Target, a phosphoenolpyruvate--glycerone phosphotransferase from Bacillales: MAGNQVAILLISHVETLAEGARELLQQANPEVGVYACGGLDGGEIGTSVDRIEAIVKEIDPEDAILIFYDIGSAKMNAEMVQEMYEGRNIAICNAPLIEGGYVATVTAGLGTSSLAKVKREAEEGYSKEG

Starting nanobody: EVQLVESGGGLVKPGGSLRLSCAASGFTVSSVNMAWFRQAPGKEREFVSAIIYDGRIYYADSVKGRFTISRDNAKNSLYLQMNSLRAEDTAVYYCAAPVRPSSGIQLDYWGQGTLVTVSS

Backbone model:
């Protein structure tokens, strides 16, 4: 059924790194929505609130979103987007992009998992410093 | 060298007002997204307000109608006017921005924080 799931959004400063991570996680569980966002216009390294917003708008509005990030400003930009979409169920996961994203993708695929459960499972096994 | 320096924190009674300032150097405040965050003792850091480079402004529900974010391009500074202060507003307030320095990648820059204590 469309909607009612936890989508996984992977943010990296490098566009091709985000897409590579998406391809890896998508192969592990084809039924979970896995999305990638990264880079700035012109292929430059960085993250963009506008590009993150565009991906959030692509994701089924009834799905929750769990965001993973690589470093630094990706987290701050994700936090800004989270606040921009206050009525949307969005959380930011502090687990590593690949290892945590894998756990989250598996957990999200279990059907009845809430956003809070998916985030907790990813963080309990692999948490970025804090 | 990107730097953010907050000031204006202090002790104030409930219902009072404070204005926080954030002096920026190494980048132009109107060219990036800027935000205020706060962290109360024993709690996670939380979003307070942001002003996007294009002028869009956002507030956390808990501060809407009481706090006003602004920037002054001539002074290269970000401000947070805090009115009708409550005990739950007690926190260290941080100015923050994702900035790309001329010879690096875009990174989160944070000020040192300024303490706001709201107590009767």
């Amino acid at each position: 059924m469309a909607g009612n799931q936890v989508a996984i959004l992977l943010i990296s400063h490098v566009e091709t790194l985000a897409e590579g991570a998406r391809e890896l996680l998508q192969q592990a569980n084809p039924e979970v929505g896995v999305y990638a966002c990264g880079g700035l216009d012109g292929g430059e390294i960085g993250t963009s609130v506008d590009r993150i917003e565009a991906i959030v708008k692509e994701i089924d509005p009834e799905d929750a979103i769990l965001i993973f990030y690589d470093i630094g400003s990706a987290k701050m930009n994700a936090e800004m987007v989270q606040e921009m979409y206050e009525g949307r169920n969005i959380a930011i996961c502090n687990a590593p992009l690949i290892e945590g994203g894998y756990v989250a993708t598996v957990t999200a695929g279990l059907g009845t998992s809430s956003l809070a459960k998916v985030k907790r499972e990813a963080e309990e096994g692999y948490s970025k410093e804090g | 060298e990107v730097q953010l320096v907050e000031s204006g924190g202090g002790l104030v009674k409930p219902g009072g007002s404070l204005r926080l300032s954030c002096a920026a150097s190494g980048f132009t405040v109107s060219s990036v997204n800027m935000a205020w965050f706060r962290q109360a003792p024993g709690k996670e850091r939380e979003f307070v307000s942001a002003i996007i480079y294009d002028g869009r402004i956002y507030y956390a529900d808990s501060v809407k109608g009481r706090f006003t974010i602004s920037r002054d391009n001539a002074k290269n500074s970000l401000y947070l006017q805090m009115n009708s202060l409550r005990a739950e507003d007690t926190a260290v307030y941080y100015c923050a921005a994702p900035v790309r320095p001329s010879s690096g990648i875009q990174l989160d820059y944070w000020g040192q924080g300024t303490l706001v204590t709201v107590s009767s």

The site on the target comprised helical residues V49, D50, E53, G72, S73, M76, N77, E79, M80, E83 and M84, and loop residues H13, E44 to T47, I71 and E86. Numbering ran sequentially along each chain, without an antibody scheme. All structures and binding outcomes were computed, not measured.

The first candidate carried D108E in CDR3, where the aspartate lay against target G72, S73 and M76 and hydrogen-bonded to the S73 backbone. Predicted binding improved, and the variant became the incumbent. The glutamate touched target G72 and S73, and binder Y53 settled against target D50, but these small shifts did not clearly explain the gain.

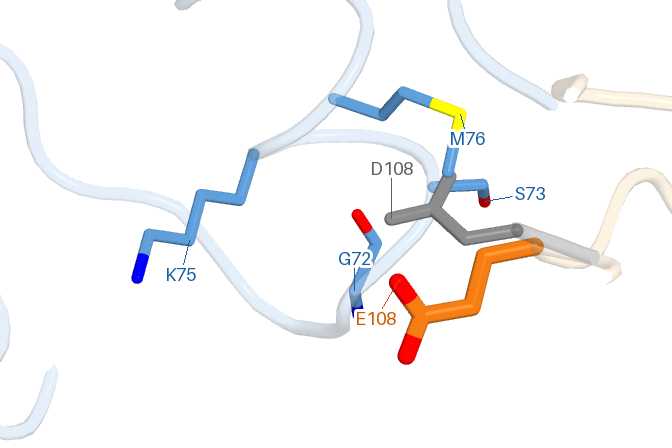
D108E beside target G72, S73, K75 and M76, with the old side chain gray, the new one orange and target residues blue. Dashes in these pictures mark polar contacts in a single prediction; a bond that most other predictions lack is treated as absent in the text.

Y53H replaced a CDR2 tyrosine that leaned on target D50 and hydrogen-bonded to it. This left an about equally good binder in the model, and the incumbent stayed. Histidine kept the hydrogen bond, which may have been enough, although binder I52 lost contact with target M84.

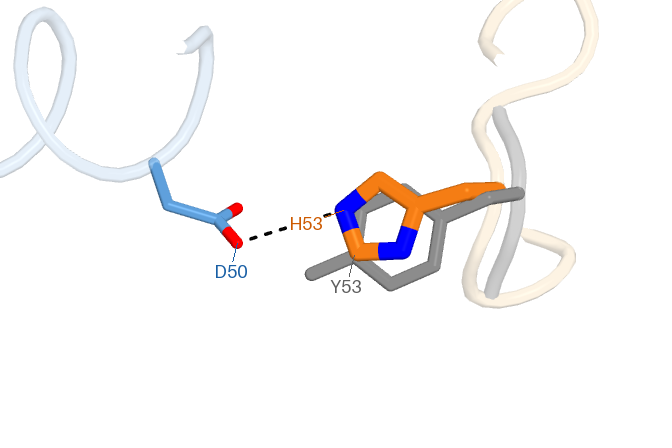
Y53H beside target D50.

The next candidate combined M34D, R56A and P98T. M34 in CDR1 had grazed target M80, R56 in CDR2 had formed a salt bridge with target E53, and P98 in CDR3 had rested on target S73, M76 and N77. Computed binding seemed far weaker than the incumbent's. No reliable pose emerged. A charge at normally buried position 34 or the loss of the salt bridge could have been responsible, but neither was tested alone.

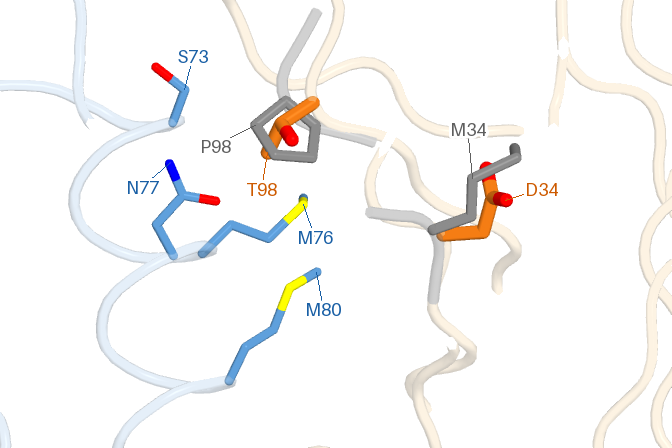
P98T and M34D with target S73, M76, N77 and M80.

Y58A and P98V changed a CDR2 tyrosine lying on target M84 and the proline on target S73, M76 and N77. The pair was a predicted upgrade and was carried forward. A58 met target E83, V98 met target M76 and N77, and binder A50 gained contact with target M80. Removing the bulky ring may have let the helix sit closer, though the credit could not be divided between the mutations.

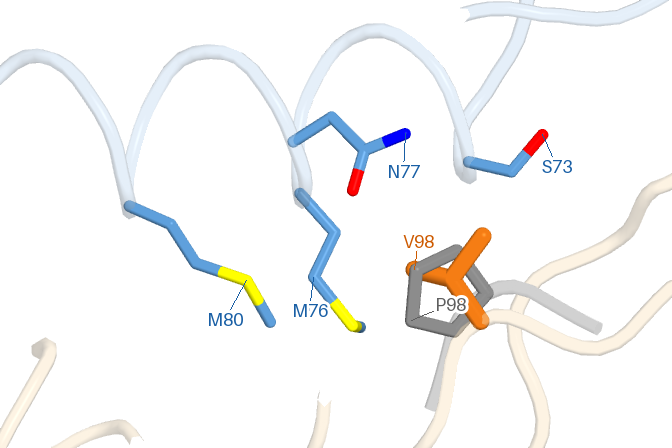
P98V with target S73, M76, N77 and M80.

I52E altered a CDR2 isoleucine that sat against target M80. Per the model, binding moved sharply downward. The glutamate reached target V49 and M84 but lay close to target D50 and E53, and binder N33 lost its hydrogen bond to target N77. Repulsion between the acidic side chains was the likely cause.

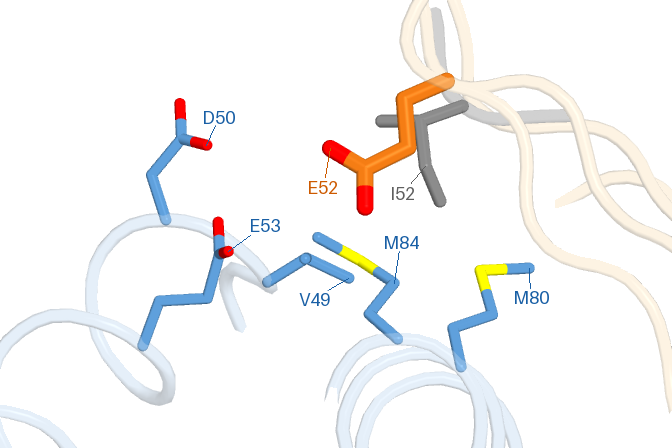
I52E among target V49, D50, E53, M80 and M84.

V98L and Q106N came together in CDR3. V98 had touched target M76 and N77, while Q106 had nestled against target G46, T47 and S73, hydrogen-bonding to T47 and, through its own backbone, to H13 and S73. Predicted binding was severely impaired, and the binder could not be placed with confidence. The shorter amide may have fallen short of its partners, or leucine may have crowded the helix.

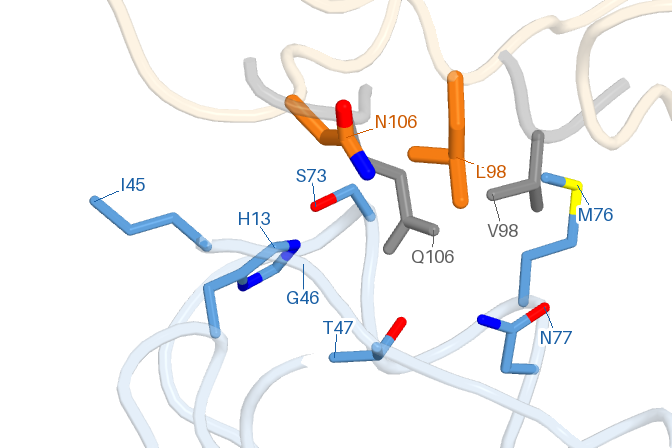
Q106N and V98L with target H13, T47, S73, M76 and N77.

Another candidate joined I52V, Y59P and E108D. In the incumbent's model, I52 contacted target M80, Y59 in CDR2 skimmed target E83 and E86, and E108 lay on target G72, S73 and M76 with a hydrogen bond to the S73 backbone. The trio made a stronger predicted binder, the new incumbent. V52 only brushed target M80 and M84, P59 brushed target E83, and D108 matched the glutamate's contacts. Binder F47 gained packing on target E79, while binder Y53 and V98 lost theirs on target D50 and N77, respectively. The contacts offered no clear explanation, and the return to aspartate was not necessarily helpful in itself.

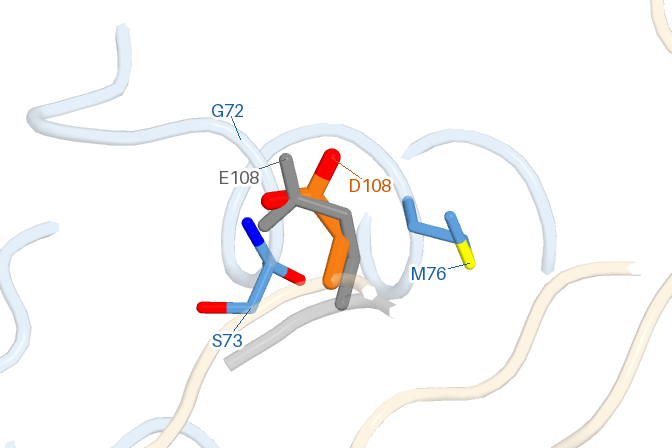
E108D with target G72, S73 and M76.

V52L and V98I enlarged two valines, the first marginally touching target M80 and M84, the second seated on target S73 and M76. Modelled binding seemed level with that of the incumbent, which was retained. L52 reached target V49 and M84, I98 added target N77, and binder I105 met target I45. Binder Q106, however, lost a hydrogen bond to target H13 and its packing on H13 and S73, so gains and losses may have cancelled.

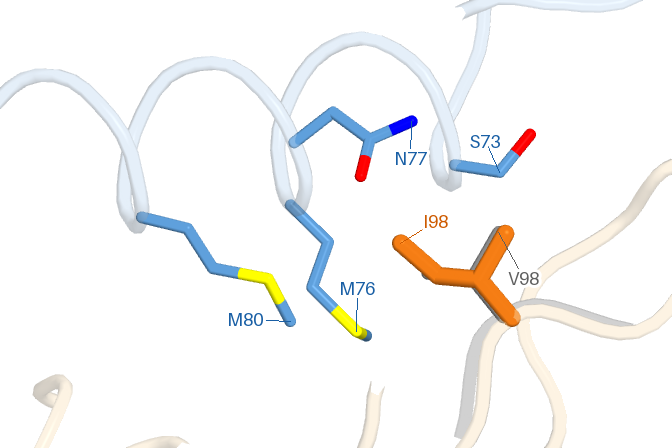
V98I with target S73, M76, N77 and M80.

R56K exchanged the arginine that formed salt bridges with target D50 and E53. It counted as a downgrade to predicted binding. Lysine kept both bridges and added contact with target M84, so charge alone was apparently insufficient. Arginine's broad guanidinium group may have spanned the two carboxylates with better geometry.

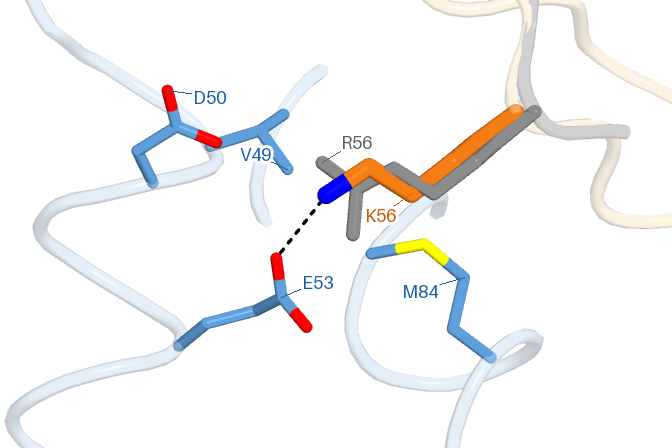
R56K with target V49, D50, E53 and M84.

A35V enlarged a CDR1 alanine that scarcely reached target M80. Per the model, binding moved neither up nor down, and alanine stayed. Valine made contact with target M76 and M80, suggesting that there was room for it but little to gain.

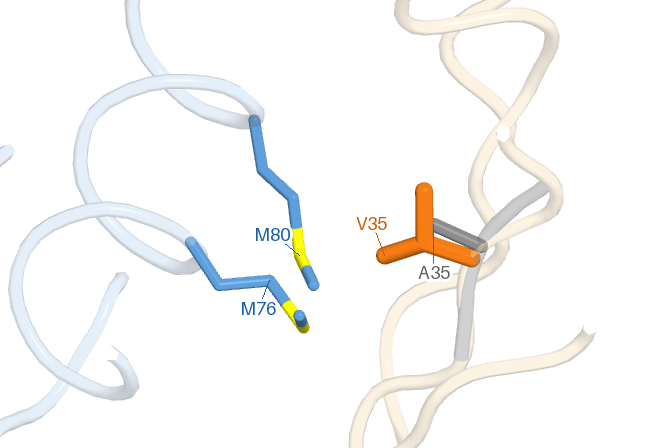
A35V beside target M76 and M80.

L107S replaced a CDR3 leucine in glancing contact with target I71 and S73. Expected binding was essentially unchanged, and the mutation was not kept. Serine just grazed target S73, so this side chain probably contributed little to the interface.

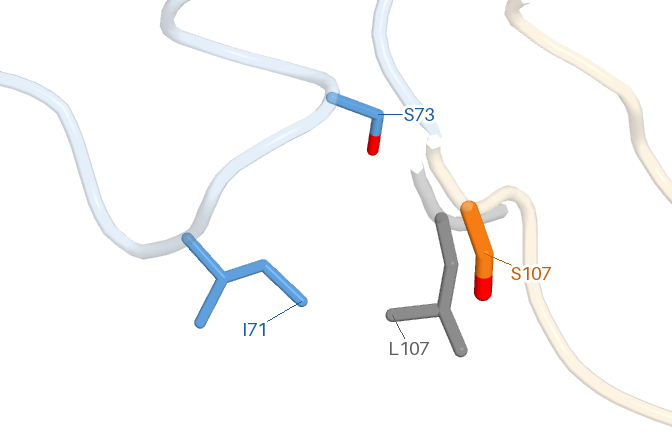
L107S beside target I71 and S73.

Y53F, I105V and L107F were tried together. Y53 had hydrogen-bonded to target D50, while in CDR3, I105 had skimmed target I45 and I71, and L107 target I71 and S73. The set left a far weaker predicted binder, with no trustworthy pose. Phenylalanine lacked the hydrogen-bonding group that tyrosine and histidine both offered at 53, a plausible cost, but the CDR3 mutations could also have contributed.

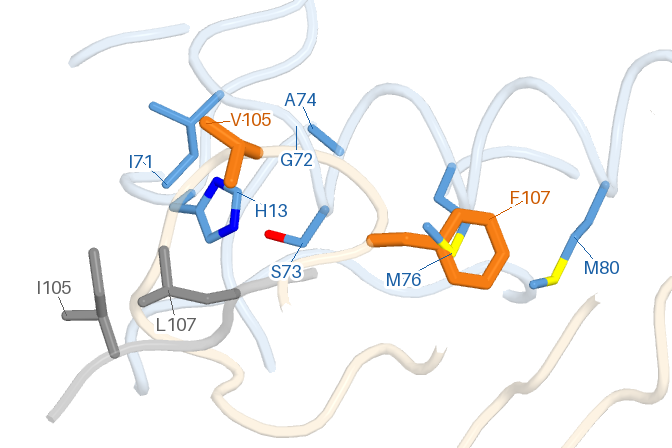
I105V and L107F, laid onto the incumbent's pose, near target H13, I71, G72 and S73.

A35Y, R56N and A58M altered the alanine near target M80, the arginine paired with target D50 and E53, and the alanine against target E83. Computed binding strength seemed far below the incumbent's, and the model found no convincing placement. Loss of the positive charge and added bulk facing the helix were both possible reasons.

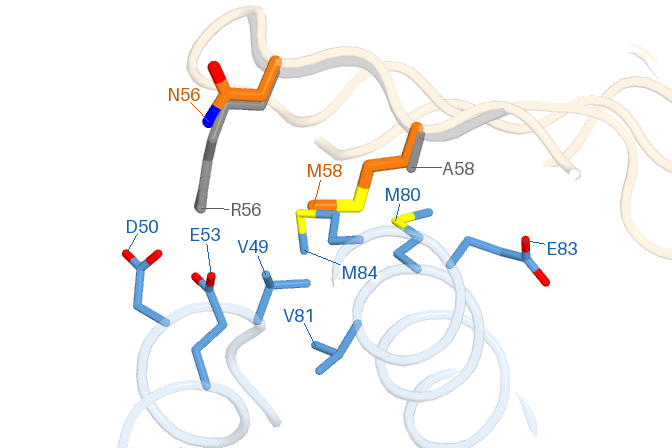
A58M and R56N, laid onto the incumbent's pose, near target D50, E53, M80, E83 and M84.

D108Y replaced the aspartate that fitted against target G72, S73 and M76 and hydrogen-bonded to the S73 backbone. This was a large predicted downgrade, and it left no dependable pose to inspect. Since aspartate and glutamate had both been accommodated, the spot probably suited a carboxylate near the target backbone better than a large ring.

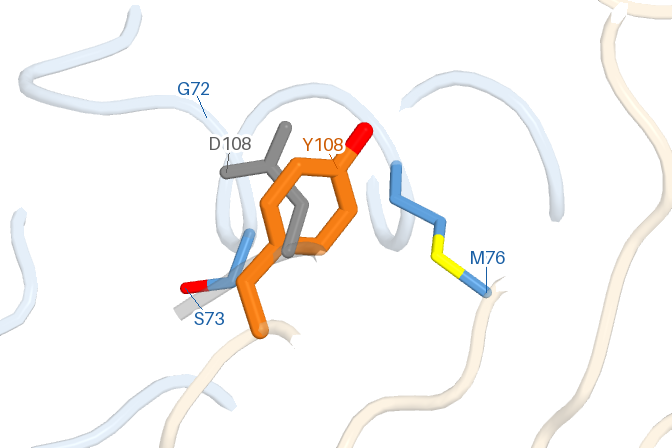
D108Y with target G72, S73 and M76.

Q106D changed the glutamine that contacted target G46 and hydrogen-bonded to target H13, T47 and S73. Per the model, binding moved downward. Aspartate still bonded to all three, and binder I105 gained contact with target H13 and I45, but residue 106 no longer packed against H13 or S73. The shorter, charged side chain may have filled the space less well and been costlier to bury.

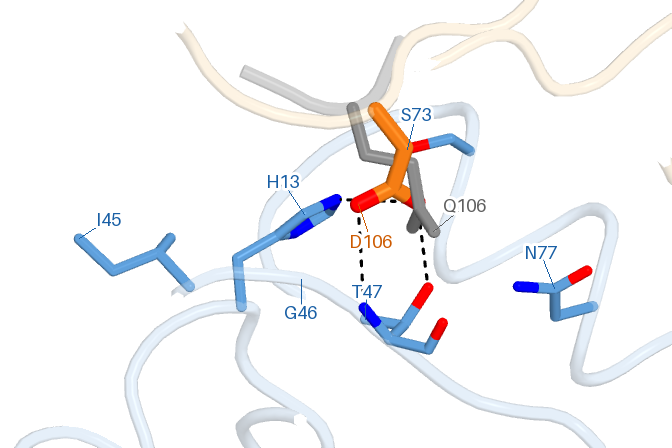
Q106D with target H13, I45, G46, T47 and S73.

The best design overall carried I52V, Y58A, Y59P and P98V, with position 108 back at aspartate. Its predicted binding was far better than the starting nanobody's, and its interface was modelled with confidence.

Final sequence: EVQLVESGGGLVKPGGSLRLSCAASGFTVSSVNMAWFRQAPGKEREFVSAIVYDGRIAPADSVKGRFTISRDNAKNSLYLQMNSLRAEDTAVYYCAAVVRPSSGIQLDYWGQGTLVTVSS

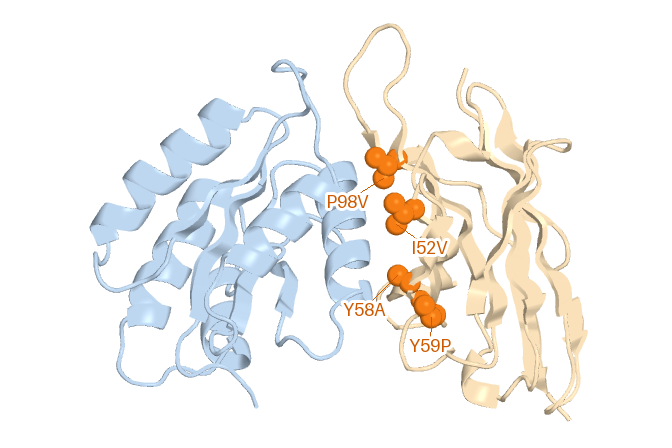
The whole final complex, with the target pale blue, the binder pale orange and side chains that differ from the start as orange spheres.

Taken together, the predictions favored a largely nonpolar binder face over the target helix bearing M76 and M80, built from F37, F47, A50, A96, V98 and W110. Small residues at 52 and 58 and proline at 59 accompanied it, though these, like V98, arrived only in combinations. Around that face, the favored polar residues were arginine at 56 for target D50 and E53, a hydrogen-bond donor at 53 for target D50, glutamine at 106 for target H13, T47 and S73, and a carboxylate at 108 for the target S73 backbone. Binder N33, K64 and R100 paired with target N77, E86 and E44, respectively, but were never varied. Modest extra nonpolar bulk at 35, or at 52 and 98 together, brought no predicted benefit. The predictions argued against an acid at 52 or 106, tyrosine at 108, and replacing R56, even with lysine.